Designing a minibinder against a Gilvimarinus antirestriction protein

The target is an antirestriction protein from Gilvimarinus, or possibly one domain of it.

Target sequence: MQSNAAEVQPVTAEAVPTEERVDTLPSFFPSCYLEFELMVFDVARTISKTYQGVSGYWQFYRLSNGGFYMAPHCDGEFEVTIPFGNGFRGSLSADAFGVAVTLYAYCFIAEKFQDADLADHYARLYDYMSDHKEAGSIWQAID

The site is mostly helical. It combines nonpolar and aromatic side chains, including V22, L25, P26, Y33 and L34, with the charged R21, D23, E35, E37 and R45.

The binder has 73 residues and meets this site with its second and third helices.

Starting design: MPEFESLEEIIESLEEYQEELVANGASPELLQQMEAVIDRVKRLAAAGDPDYGDHPDAKLRYVWGERLVEEAR

Predicted starting complex, target first:
Amino acid sequence: MQSNAAEVQPVTAEAVPTEERVDTLPSFFPSCYLEFELMVFDVARTISKTYQGVSGYWQFYRLSNGGFYMAPHCDGEFEVTIPFGNGFRGSLSADAFGVAVTLYAYCFIAEKFQDADLADHYARLYDYMSDHKEAGSIWQAID
Amino acid sequence: MPEFESLEEIIESLEEYQEELVANGASPELLQQMEAVIDRVKRLAAAGDPDYGDHPDAKLRYVWGERLVEEAR
């Protein structure tokens, strides 16, 4: 059995079943889950004109490394323009959009709440993103 | 959880909870949290979802709103 971290199992994402949603977000973020979710929606609206909130449902995902992200539950792509950073412009799938938005939300909420657990969540989602099939585009958006 | 016939009923129930928080002098942070809960249901209603009271996201927000009030009591 190799113990090399480079050969570790890929981080996987599992959709949270509908009946588990009510307790999932509070369990990940006991003191700020409402502020976190609000930040996710604010970031989404800020970085994408294509996101109009019409798909009212965001799927929650648990990561096998203990992380979390959420993404619009739709098949569309989102036009992204990052106004407060590197100037990225491009398209992301709904899933990649959710990863990028959630990474930004972790950064912004961590500044507001000074919570070490949020930095850990950023790192866990970053590890998931690094093997994502859209990793290049996500990196360009969040760099 | 009560049976609701529309998203508007859920919003009204949450707004009653918000009024209770205001009357009890809830912190600005708690009031902001309740406003976030209400705003999300309002956005779902604006999207025209036809399955109002069975909407899993609206039910979820009602439960969260109820918990906010219970924490303040």

All structures and binding outcomes described here come from computation, not measurement. Each step makes one or more substitutions in the baseline, meaning the best binder so far, and is compared with it.

The first step is W64F in helix 3. The tryptophan lies against target L25, P26, Y33, L34 and E37 and hydrogen bonds to the backbone of V22. Predicted affinity decreases sharply. Phenylalanine keeps most of the packing but loses E37 and the hydrogen bond, while binder R40 and L44 lose target G56. The reach of the indole and its NH donor probably both matter, and W64 stays.

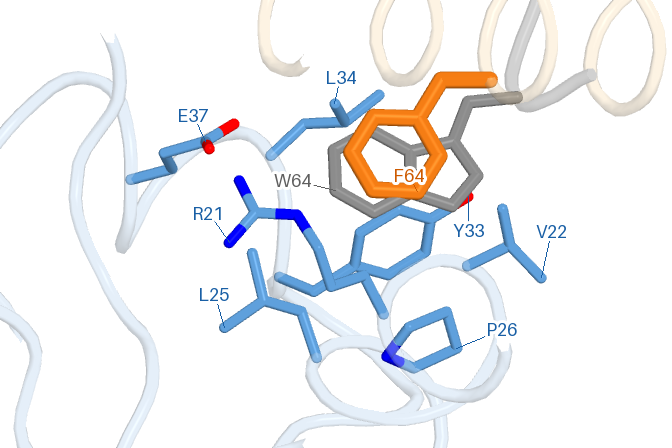
W64F with target R21, V22, L25, P26, Y33, L34 and E37, showing the old side chain in gray, the new in orange and target residues in blue. Only one of the repeated predictions is pictured each time, with dashes for its possible hydrogen bonds; the description keeps to bonds found in a majority of the models.

Next, V22I changes a helix 1 valine of the binder that has no stable contact with the target. Predicted affinity is about the same. Isoleucine makes no stable contact either, which likely explains the result, and valine is retained.

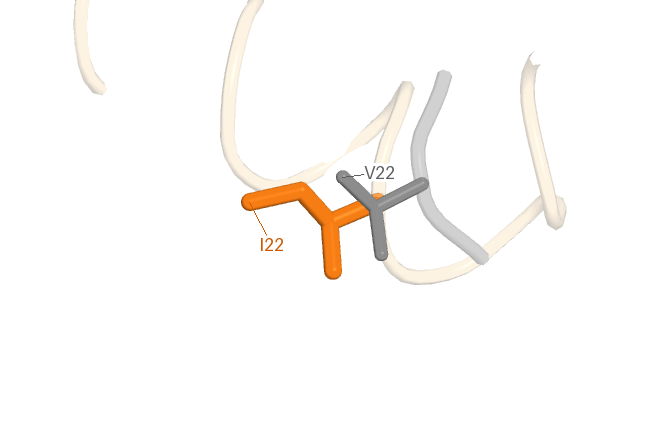
V22I, with no target residue near enough to draw.

R43E acts on helix 2, where the arginine rests against the target's similarly charged R45. Predicted affinity increases. Glutamate forms a salt bridge with R45, so a repulsion has apparently become an attraction. R43E enters the baseline.

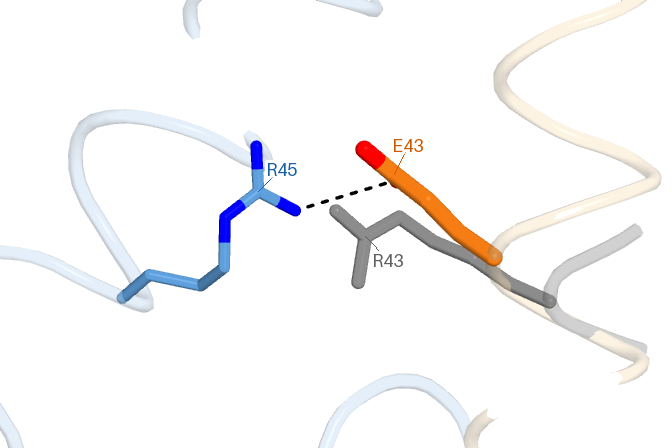
R43E beside target R45.

R67K replaces a helix 3 arginine that forms a salt bridge with target D23. The result is a large decrease in predicted affinity. Lysine has the same charge but holds no lasting contact, suggesting that the bridge needs arginine's longer reach and forked guanidinium group. R67 remains.

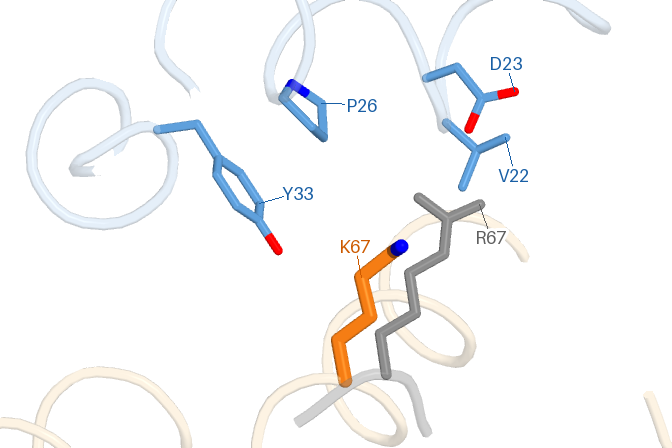
R67K with target V22, D23, P26 and Y33.

E43D shortens the binder side chain now paired with target R45. Predicted affinity hardly changes. Aspartate makes the same salt bridge, so charge seems to count for more than length here. The baseline keeps glutamate.

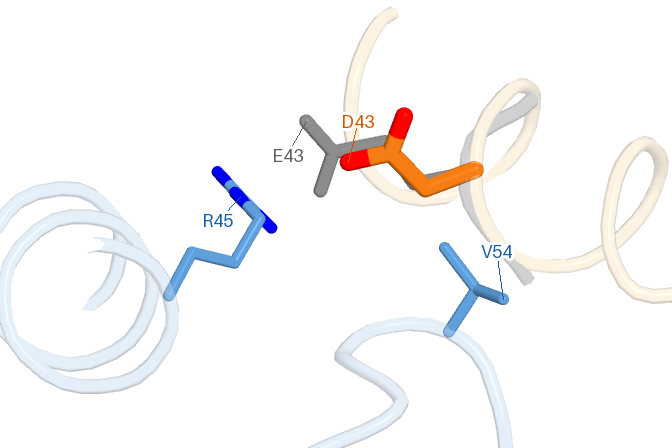
E43D with target R45 and V54.

W64Y exchanges the tryptophan, which spans the target from V22 to E37, for another aromatic residue with a hydrogen bond donor. Predicted affinity decreases. Tyrosine touches only target Y33 and L34, and its hydroxyl does not take over the bond to V22. Nearby, binder D57 gains a bond to the backbone of target W58, and binder L60 shifts from target R21 to F60. These changes apparently do not compensate, and tryptophan stays.

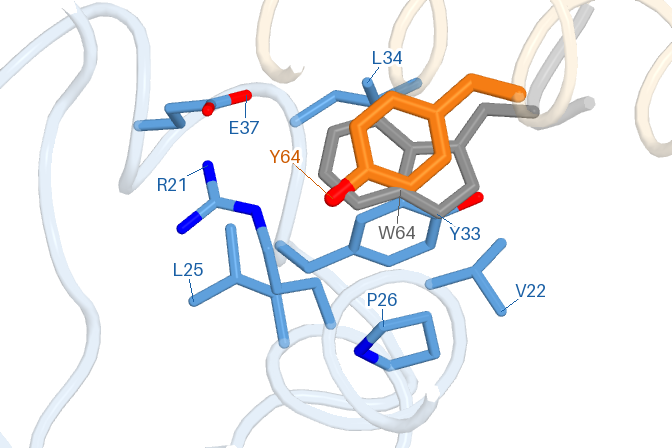
W64Y with target V22, L25, P26, Y33, L34 and their neighbors.

The next step is Q33Y+E43Y+L68F. In helix 2, Q33 touches target L34 and hydrogen bonds to E35, and E43 pairs with target R45. In helix 3, L68 also touches target L34. Predicted affinity decreases steeply. Y33 and F68 of the binder still meet L34, but the hydrogen bond to E35 gives way to simple packing, and Y43 only grazes target R45 and V54. The lost polar interactions are a plausible cause, though no single substitution can be blamed. None is kept.

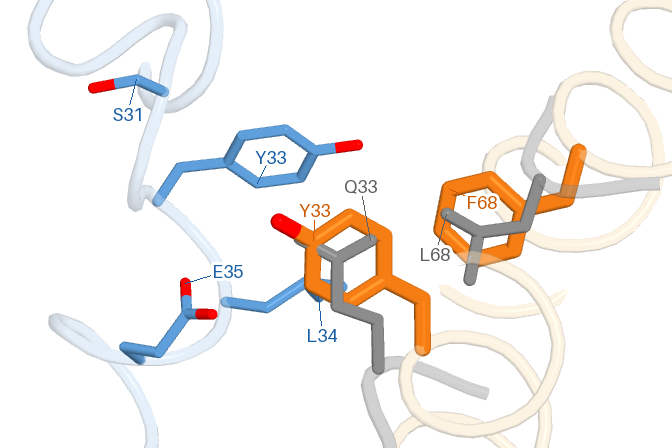
Q33Y and L68F with target S31, Y33, L34 and E35.

Q33R changes only the glutamine that contacts target L34 and E35. This increases predicted affinity. Arginine lies along both residues, forms a salt bridge with E35 and hydrogen bonds to the backbone of target S31. A long stalk with a positive tip probably suits a leucine next to an acid. Q33R is carried forward.

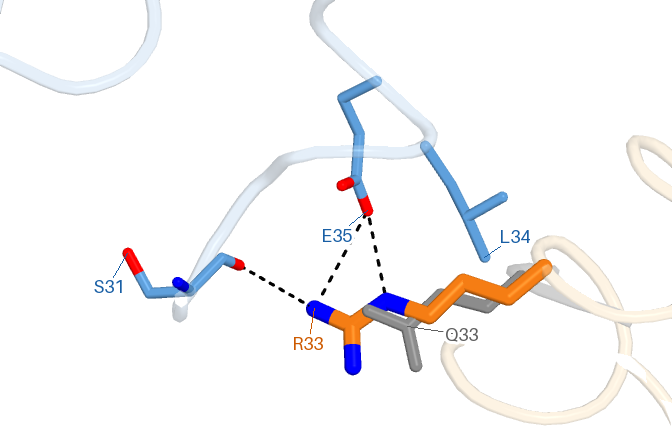
Q33R with target S31, L34 and E35.

W64L puts an aliphatic side chain in place of the indole that bonds to target V22 and covers the patch around Y33. Predicted affinity decreases greatly. Leucine reaches only target L34, although binder L60 gains target F60. Hydrophobic character alone appears insufficient, and the baseline stands.

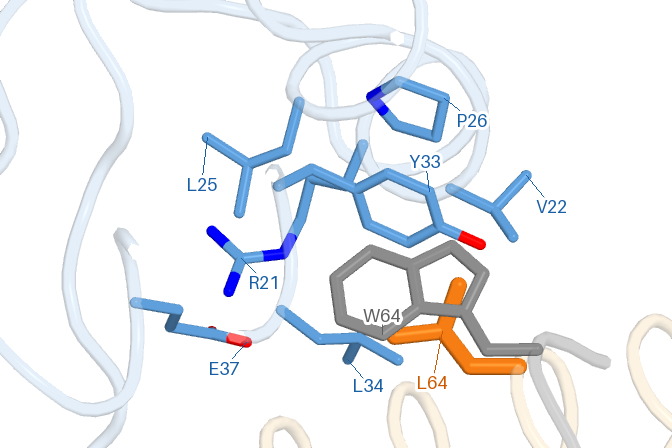
W64L facing target residues including V22, P26, Y33 and L34.

L60A trims a helix 3 leucine that sits against target R21 and V22. A sharp decrease in predicted affinity follows. Alanine retains only V22, and binder W64 loses its contact with target E37. The leucine, which is kept, may both fill space and help seat the tryptophan one turn away.

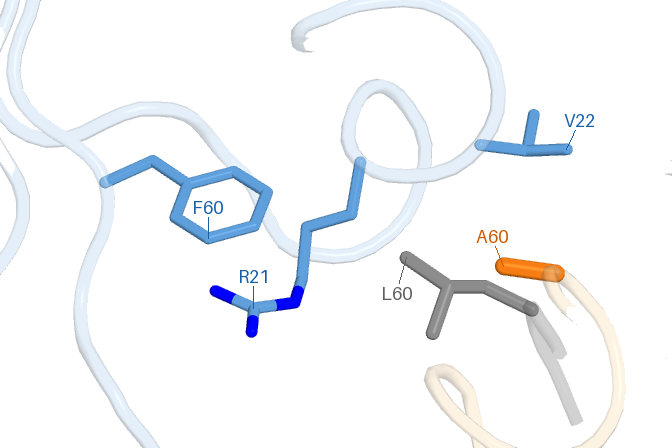
L60A with target R21, V22 and F60.

W64P introduces proline where tryptophan supplies the bond to target V22 and the surrounding packing. Predicted affinity decreases severely, and the substitution is dropped. The binder cannot be placed reliably on the target, so there are no new contacts to interpret. Proline removes the indole and, lacking a backbone NH, probably disturbs helix 3 as well.

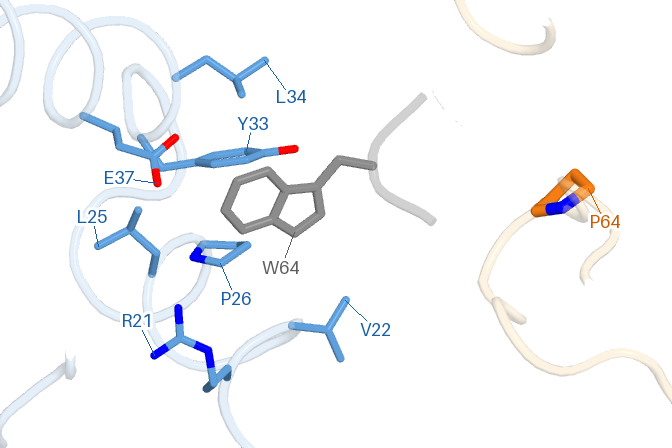
W64P laid onto the earlier design's pose, near target V22, L25, P26, Y33 and L34.

L60M returns to the leucine that touches target R21 and V22. Predicted affinity increases. Methionine keeps both contacts and adds target F60, on a strand. Its longer, flexible chain likely fills this space better, even though binder R40 now lies close to the like charge of target R45. L60M joins the baseline.

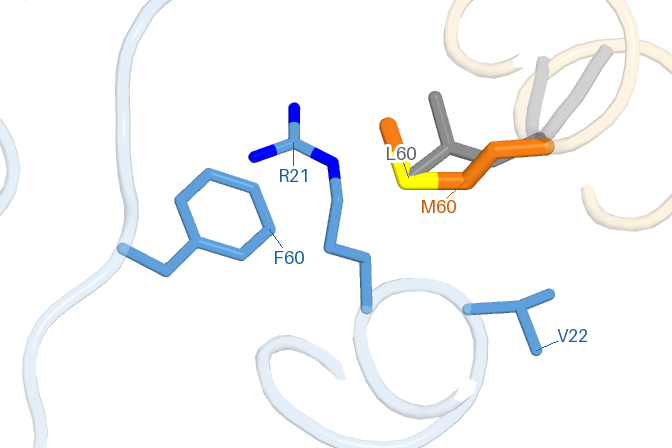
L60M with target R21, V22 and F60.

E19R+E29K+A36I changes one residue in helix 1 and two in helix 2, none in regular contact with the target. Together they increase predicted affinity, and all three are kept. K29 forms a salt bridge with target E35, I36 settles against target L34 and L38, and R19 makes no stable contact. The enlarged interface is a likely reason, but this step cannot divide the credit.

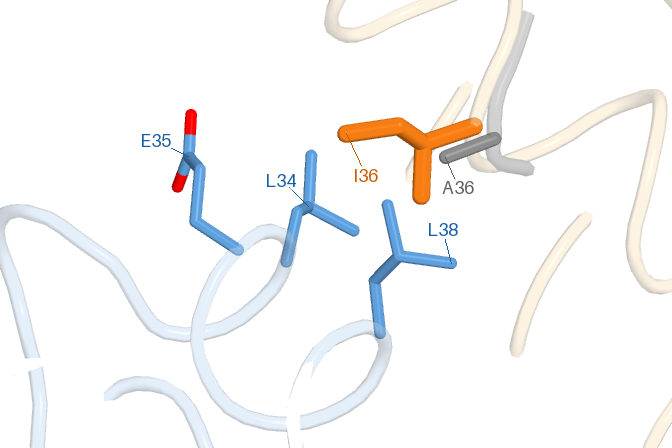
A36I with target L34, E35 and L38.

I36D places an acid where the new isoleucine meets target L34 and L38. Predicted affinity decreases. Aspartate touches only L38, while binder R33 and W64 lose packing against target E35 and P26, respectively. A carboxylate is probably a poor partner for leucines beside an acidic residue, and I36 stays.

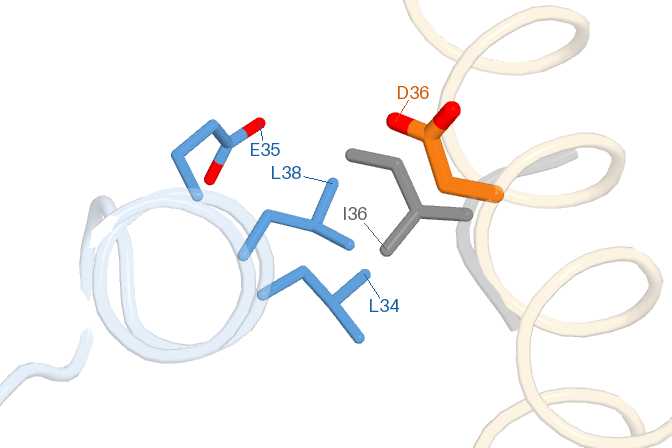
I36D with target L34, E35 and L38.

W64E puts a charge in place of the tryptophan that bonds to target V22 and extends to E37. There is a decrease in predicted affinity, and the baseline holds. Glutamate touches target Y33 and L34, lacks the bond to V22 and sits near the negative E37. Binder R67 picks up a bond to the V22 backbone, while R40 loses its bond to target G56. Loss of the indole's fit is again the likely cause, though the contacts do not clearly explain why the penalty is milder than with phenylalanine.

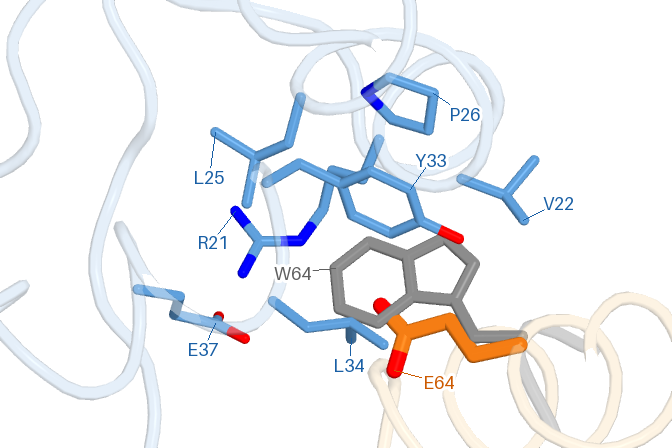
W64E among target residues including V22, Y33, L34 and E37.

V63I+W64L+R67H alters three helix 3 residues, which respectively touch target V22, cover the patch around target Y33 and pair with target D23. Predicted affinity decreases by a wide margin. I63 and L64 contact only V22, H67 merely brushes it, and the salt bridge is gone. Binder L68 also loses target L34. W64L was very costly alone and could account for much of this, but the other effects are not isolated. The set is discarded.

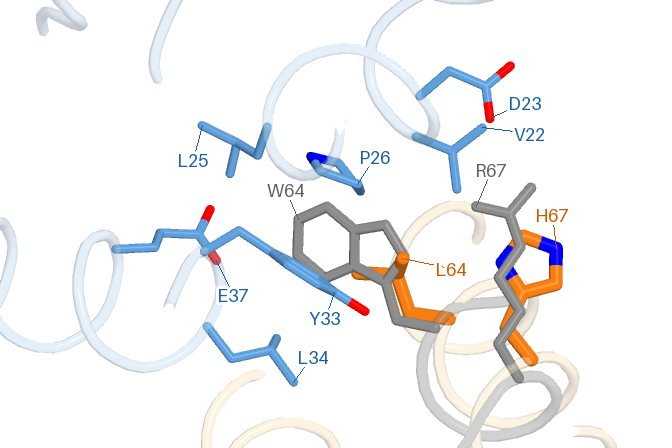
W64L and R67H with target V22, D23, L25, P26, Y33, L34 and E37.

R33Q restores the original glutamine where arginine lies against target L34 and pairs with E35. Predicted affinity stays roughly level. Glutamine keeps L34 and hydrogen bonds to E35. Arginine's earlier advantage may have faded because binder K29 now also pairs with that acid. R33 remains in the baseline.

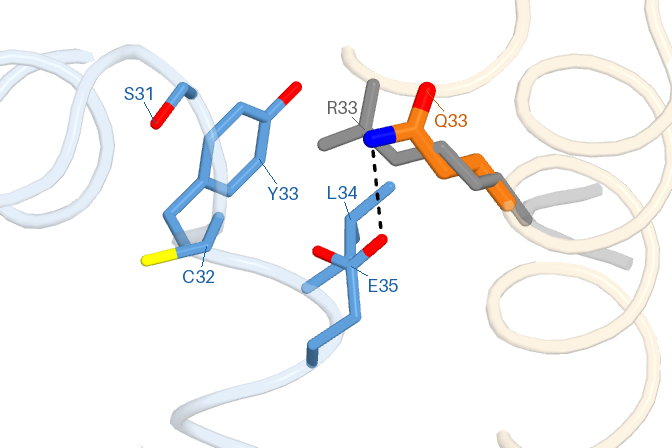
R33Q with target S31, C32, Y33, L34 and E35.

K29I replaces the lysine in the binder's other salt bridge to target E35. Little changes in predicted affinity. Isoleucine scarcely reaches E35, but binder R33 keeps its bridge and gains a bond to the backbone of target S31. One positive partner for E35 may be enough. K29 is retained.

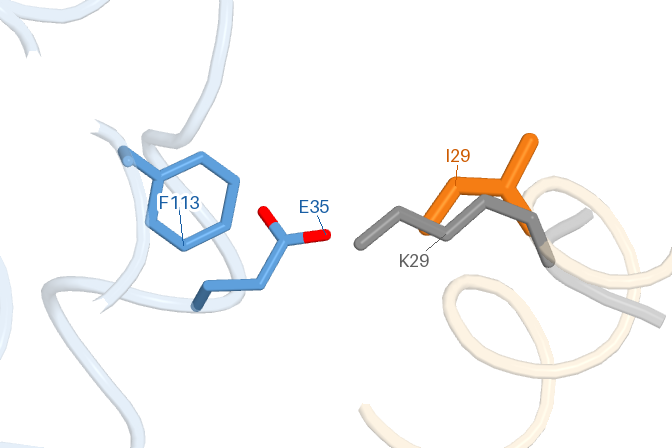
K29I with target E35 and F113.

The best design overall is E19R+E29K+Q33R+A36I+R43E+L60M. Its predicted affinity is far higher than that of the starting design, and its interface is modelled with confidence.

Final design: MPEFESLEEIIESLEEYQRELVANGASPKLLQRMEIVIDRVKELAAAGDPDYGDHPDAKMRYVWGERLVEEAR

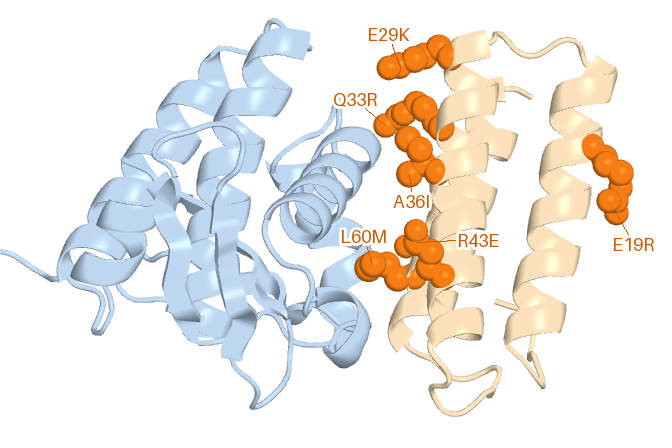
The final complex, with the target in pale blue, the binder in pale orange and side chains that differ from the start as orange spheres.

On helix 3 of the binder, the predictions favor tryptophan at 64, which covers the target's L25, P26, Y33, L34 and E37 while bonding to the V22 backbone. They also favor arginine at 67 for target D23, and a long nonpolar side chain at 60, where methionine reaches target F60. Binder D57 and R61 pair with target R21 and E37, but these positions remain untested.

On helix 2, the predictions favor an acid of either length at 43 opposite target R45, a nonpolar residue such as isoleucine at 36 against target L34 and L38, and a positive charge at 29 or 33 for target E35. They argue against replacing W64, cutting position 60 down to alanine, using lysine at 67, putting an acid at 36, or facing target R45 with arginine at 43.